Mutating a minibinder against a DUF6194 domain-containing protein

The target is a DUF6194 domain-containing protein: MTQDEIISFVAAMDGVLTLRPAPGDGSPDVAWGDTFFYYAPDGVVPAAAQPFATIVTKNLPGDATSRLDRPDAHRVNIAAGKEEFTRWTGRPPGGREPATTAPAADDTVVAHPVYAAAGWLAVVNPGPRTRTATAELLSTAHRLARARHERRPGPSGG

The starting binder is: MSKEEEEKEWAEALAEEIVYQLKVNGGGKNPFYGINFATGMIMDSDMTIEEAEYLLEELKEAYEEEEDPELKELIKKMIEVAKEKLKELKAEQ

Computed backbone of the complex, before any changes:
């Protein structure tokens, strides 16, 4: 899946706000070239909610295991909940990570290399092996984000 | 207990990830990284009351140990977010 295919798929979902930070919009340069997906049916970035999925094109500080400095490389990050995290990784979020810096394989659903305790899954360069799984995980993350939004009290968020 | 130890390990790991987000990305005035993302790491995570209590304690410990005043203030804000999450979870009982 290309970045444009992922963006088109997710943007078609109900209430999705897609943000693509770029130079000149006041965003930090670390965010440029990335894509953020929120459930925000009113078009306003939620103050108390994270995106339910992102696409990143640069390695995080201190973590090059996804090798995102390759041409056209991207990682889709998906907050698909504890159930999907456990199913794909074989352990609950927050279990101790093995002490390894081995590069993540492309086209493979893995625990997010930094935010595994937060329950994030990741796929570097989704391809034929993970196209269906990536789409299903994105759909699950959207459903959970919508459910969280619908449970929130009005303006206080609390 | 094994369950209690798992809850403590999760809370410790999540607190470390929150502090990493704050340290690397700061409290910048942006919706994408830093304080806003870290807030979502707490508010959008499924957790029990016990897990939220352990998270609060881990964040308080990180606050006391942190020497950088700017990062200390960001951790203090996350302590307040964790208190709010705990209040929300208790209200759902």

Nothing here is measured; all structures and effects on binding are computed predictions.

Problem: Could the binder mutations E17L+F37V boost affinity for the target?

Solution: No, predicted binding falls. In helix 1, E17 hydrogen-bonds to the backbone of target A116, A117 and A118, which leucine's side chain cannot do. In helix 2, valine hardly reaches target P51, where F37 rests. Either loss could matter.

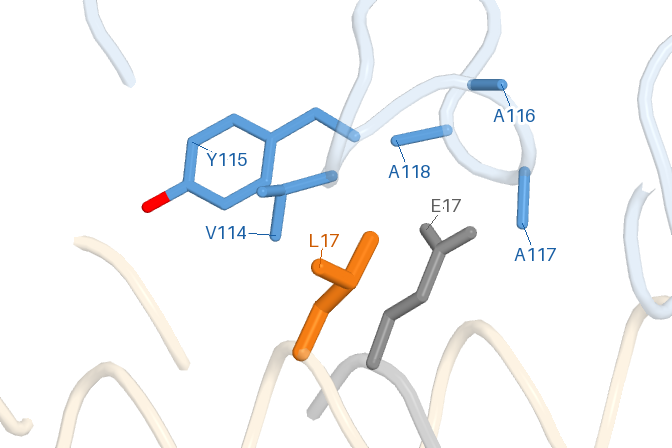
E17L beside target V114 to A118, with the old side chain gray, the new one orange and target residues blue. These views use one predicted model apiece and draw its polar contacts as dashes; the text counts only contacts that most of the models share.

Problem: Does N30D+F32G weaken the interaction?

Solution: No, the modelled interaction is essentially unaffected. Binder loop position 30 still touches target P28. Glycine in helix 2 gives up the ring's contacts, including target L19, P21 and F36, but its backbone hydrogen-bonds to target Y38. The starting design remains the parent.

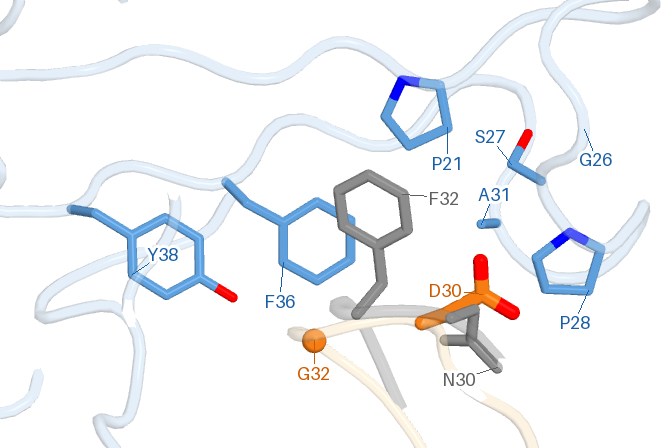
N30D+F32G near target P21, P28, F36 and Y38.

Problem: Is F32G+S45T likely to strengthen binding?

Solution: Yes, predicted binding improves, and this variant becomes the parent. G32 holds no lasting target contact, loop residue T45 only grazes target A118, as serine does, and binder N30 gains contact with target S27. These contacts do not readily explain the gain.

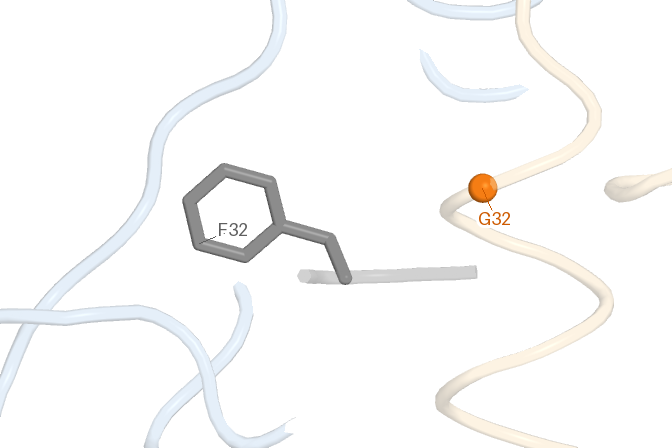
F32G, with the old binder laid onto the new pose.

Problem: Would Y20S+T45V be considered an affinity-maturing change?

Solution: No, it erodes predicted affinity. In helix 1, Y20 lies against target V114 and Y115 and hydrogen-bonds to the backbone of target P61. Serine loses all this, which probably outweighs valine's new packing against target A118.

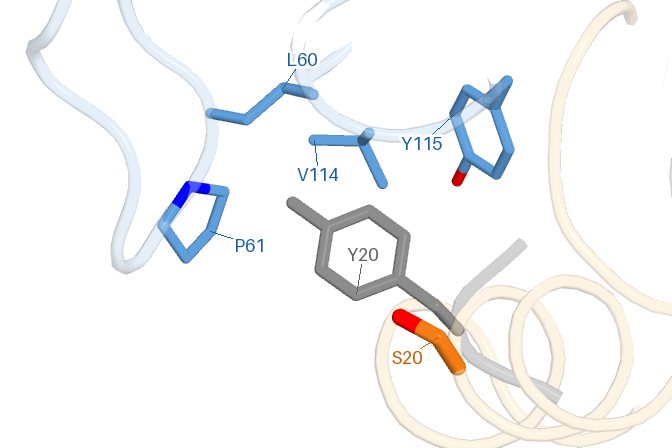
Y20S beside target L60, P61, V114 and Y115.

Problem: Could Y33F+D44N boost affinity?

Solution: No, binding is expected to stay level, and the parent stands. In helix 2, F33 keeps tyrosine's contacts and adds target P21, suggesting the hydroxyl is dispensable. Neutral N44 retains the hydrogen bond to the target Q50 backbone but loses the salt bridges to target R148 and R152.

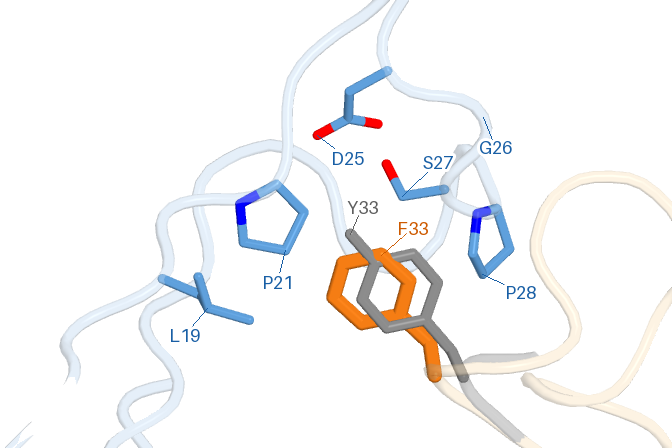
Y33F near target L19, P21, S27 and P28.

Problem: Does L14Y+Y20N weaken the interaction?

Solution: Yes, the predicted interaction is far weaker. In helix 1, Y14 still meets target A117 and A118. N20 hydrogen-bonds to target Y115 but loses the ring's packing and the bond to target P61. The missing ring is a plausible cause, though Y14's bulk may contribute.

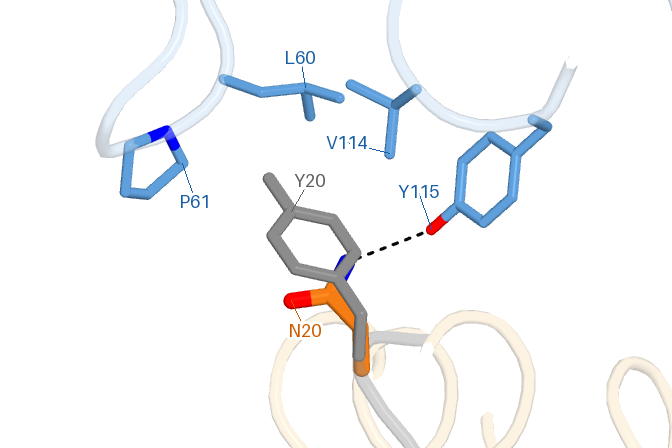
Y20N beside target L60, P61, V114 and Y115.

Problem: Is N30F+G40L likely to strengthen binding?

Solution: No, predicted binding is much weaker, and the variant cannot be placed reliably on the target. In the parent, N30 hydrogen-bonds to the target G26 backbone, and G40 in helix 2 sits near target A48 to Q50. Phenylalanine cannot make that bond, and leucine may lack room.

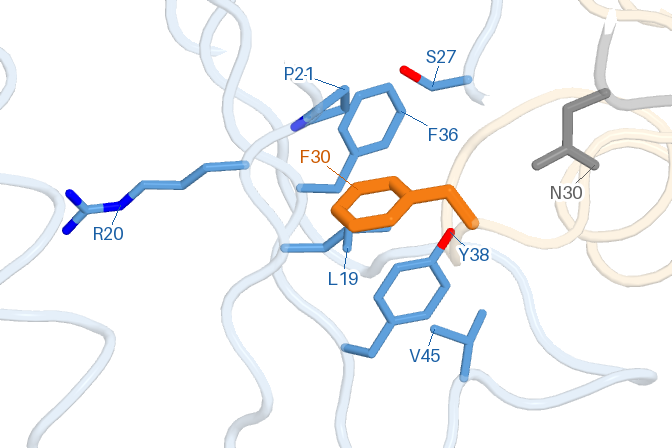
N30F, with the variant laid onto the parent's pose, near target L19, P21, F36 and Y38.

Problem: Would N25Y count as affinity maturation?

Solution: Yes, computed affinity rises, and Y25 is carried forward. Asparagine at this helix 1 position only brushes the target, whereas tyrosine settles against target P28, V30 and A31. The ring probably helps by covering this nonpolar patch.

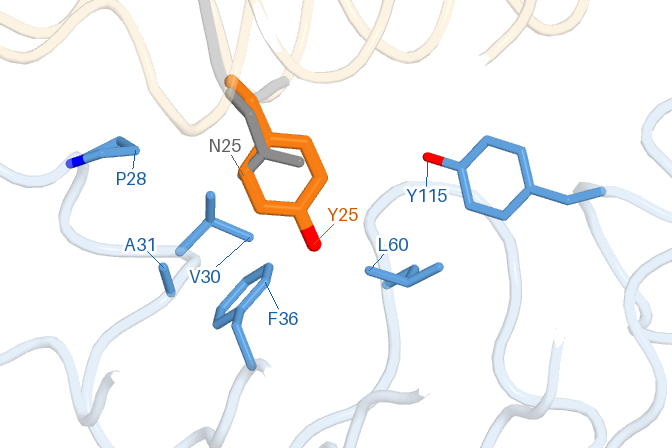
N25Y beside target P28, V30 and A31.

Problem: Could Y20W+T39G boost affinity?

Solution: Yes, it is predicted to boost binding, and this becomes the parent. W20 preserves tyrosine's packing against target L60, V114 and Y115 and its bond to target P61. G39 in helix 2 largely lets go of target A48, while binder N36 gains a backbone hydrogen bond with target A49. A broader ring, a closer-fitting helix or both could be responsible.

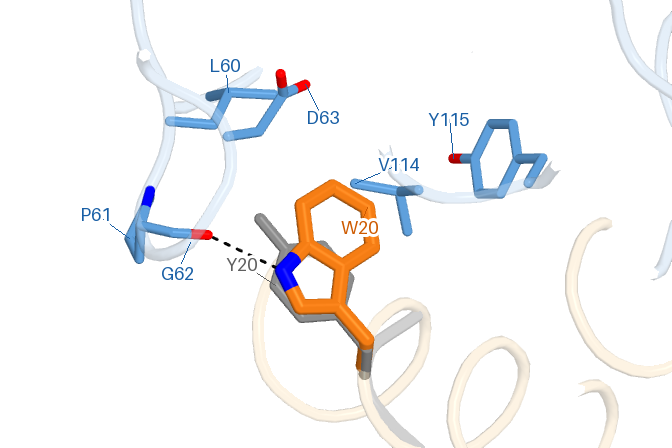
Y20W among target L60, P61, V114 and Y115.

Problem: Does F37Y+G40L weaken the interaction?

Solution: Yes, modelled binding drops sharply. Y37 loses contact with target F36, Y115 and W120, an aromatic cluster that may not welcome a hydroxyl. L40 presses against target A48 to Q50, and binder W20 loses its bond to target P61, suggesting that added bulk displaces the binder.

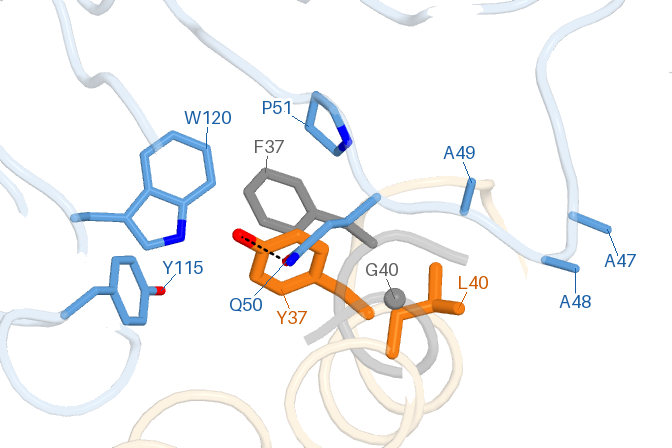
F37Y+G40L near target A47 to P51, Y115 and W120.

Problem: Is D44W likely to strengthen binding?

Solution: No, it is predicted to weaken it. Tryptophan adds contact with target A49 and A145 but forfeits the salt bridges and the bond to the target Q50 backbone. Since the variant containing D44N stays level without those bridges, the lost hydrogen bond or the bulk may matter more than charge.

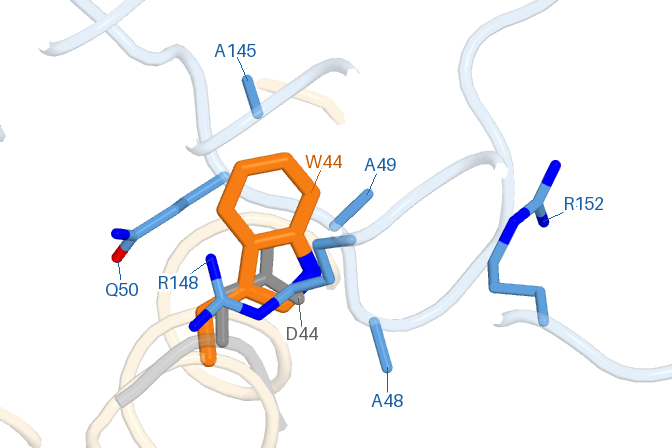
D44W beside target Q50, A145, R148 and R152.

Problem: Would L14I+W20M be an affinity-maturing change?

Solution: No, computed affinity declines. I14 keeps target A118 but loses A117, while M20 only skims target V114 and Y115 and makes no bond to target P61. This fits a preference for a ring at position 20, though neither mutation is isolated.

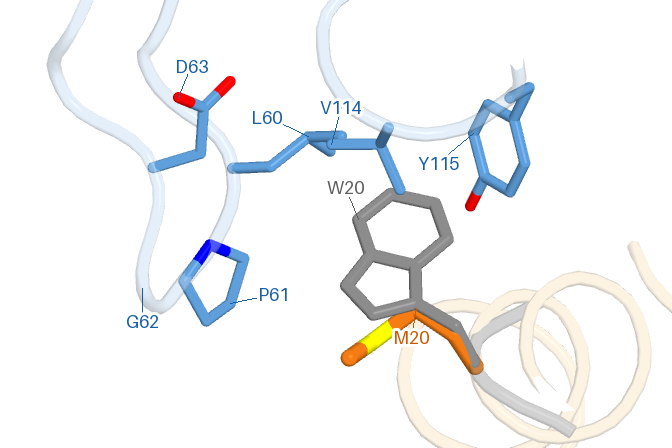
W20M near target L60, P61, V114 and Y115.

Problem: Could A13Y+L14A boost affinity?

Solution: No, predicted binding stays level, and the parent is kept. In helix 1, Y13 reaches target G95, while A14 gives up leucine's packing against target A117 and A118. Gain and loss may cancel.

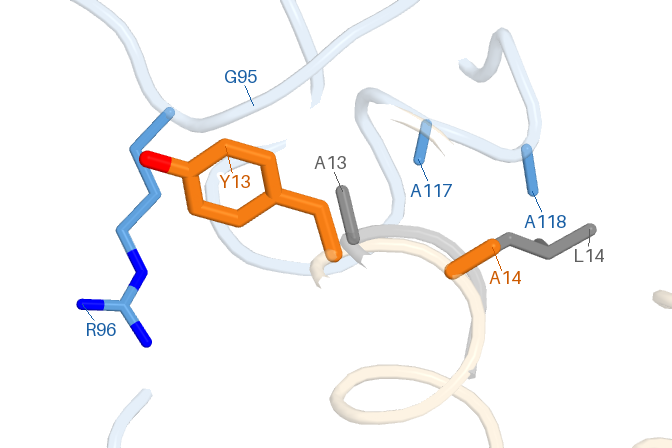
A13Y+L14A beside target G95, R96, A117 and A118.

Problem: Does W10N+G40K weaken the interaction?

Solution: Yes, the predicted loss is large. In helix 1, N10 loses tryptophan's packing and hydrogen bond with target A117, bonding to the target G95 backbone instead. K40 engages target P46 to Q50, but binder V24, Y25 and G32 lose contacts. Crowding at position 40 again seems plausible, alongside the lost tryptophan.

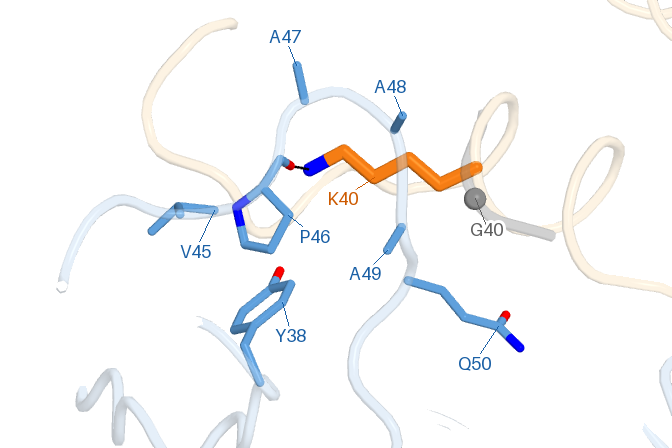
G40K beside target Y38 and V45 to Q50.

Problem: Is Q21I+N30I likely to strengthen binding?

Solution: No, the prediction is neutral, so neither mutation is kept. I21 in helix 1 still touches target Y115 but lacks glutamine's hydrogen bond to it. I30 rests against target G26, and added packing may offset the loss.

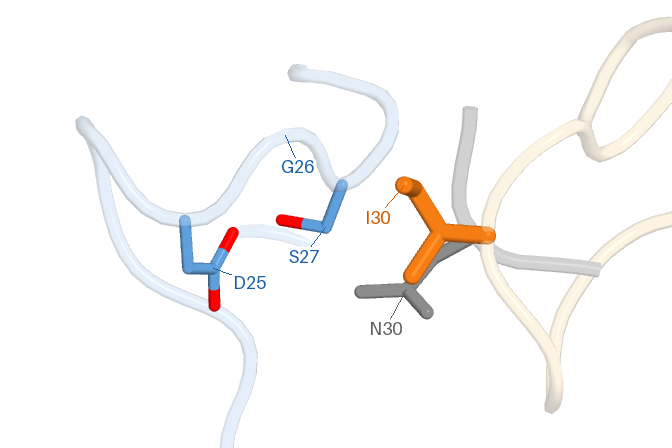
N30I near target D25, G26 and S27.

Problem: Would N30D+M43R mature affinity?

Solution: No, computed affinity stays flat, and the parent stands. D30, like asparagine, has little contact with the target. R43 in helix 2 keeps contact with target A48 and reaches target R152, where repulsion between positive charges may cancel any benefit.

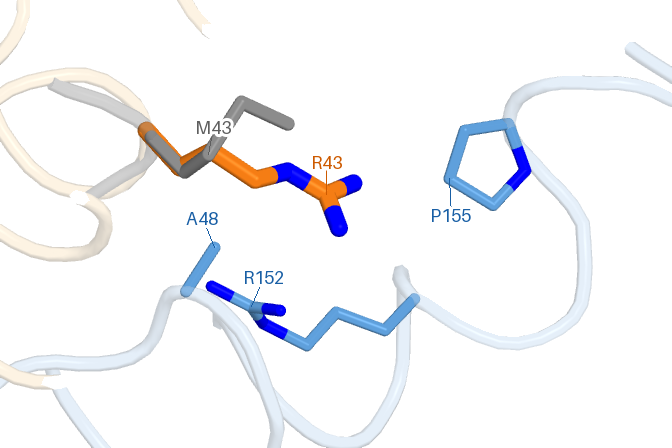
M43R beside target A48, R152 and P155.

The best design carries Y20W+N25Y+F32G+T39G+S45T and is predicted to bind far better than the start: MSKEEEEKEWAEALAEEIVWQLKVYGGGKNPGYGINFAGGMIMDTDMTIEEAEYLLEELKEAYEEEEDPELKELIKKMIEVAKEKLKELKAEQ

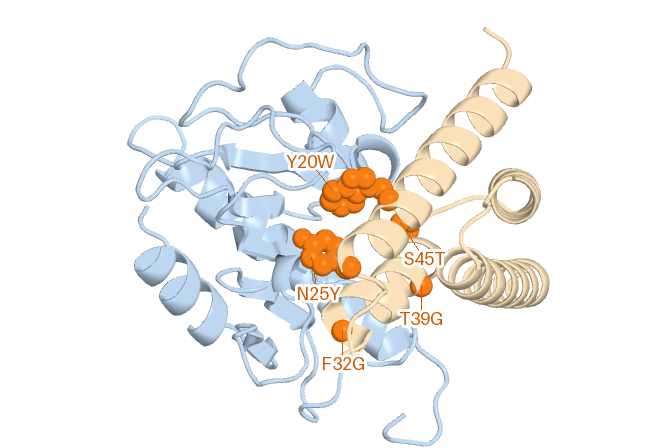
The final complex, with the target pale blue, the binder pale orange and side chains that differ from the start as orange spheres.

In binder helix 1, the predictions favor a hydrogen-bonding aromatic at position 20, against target L60, P61, V114 and Y115, and tyrosine at 25 over target V30 and A31. They also favor keeping W10 and E17, which bond to the target backbone around A117.

In helix 2, they favor an aromatic ring at 33 near target L19 and P28, phenylalanine at 37 against the target's aromatic cluster, and a compact polar residue at 44 that bonds to target Q50. Glycine appears to suit 32 and 39, although each arrives with another mutation.

The changes to avoid are smaller, nonaromatic residues at 20, tryptophan at 44, and bulk in place of G40. Every variant with leucine or lysine at 40 is predicted to bind far worse, though each also carries a second mutation.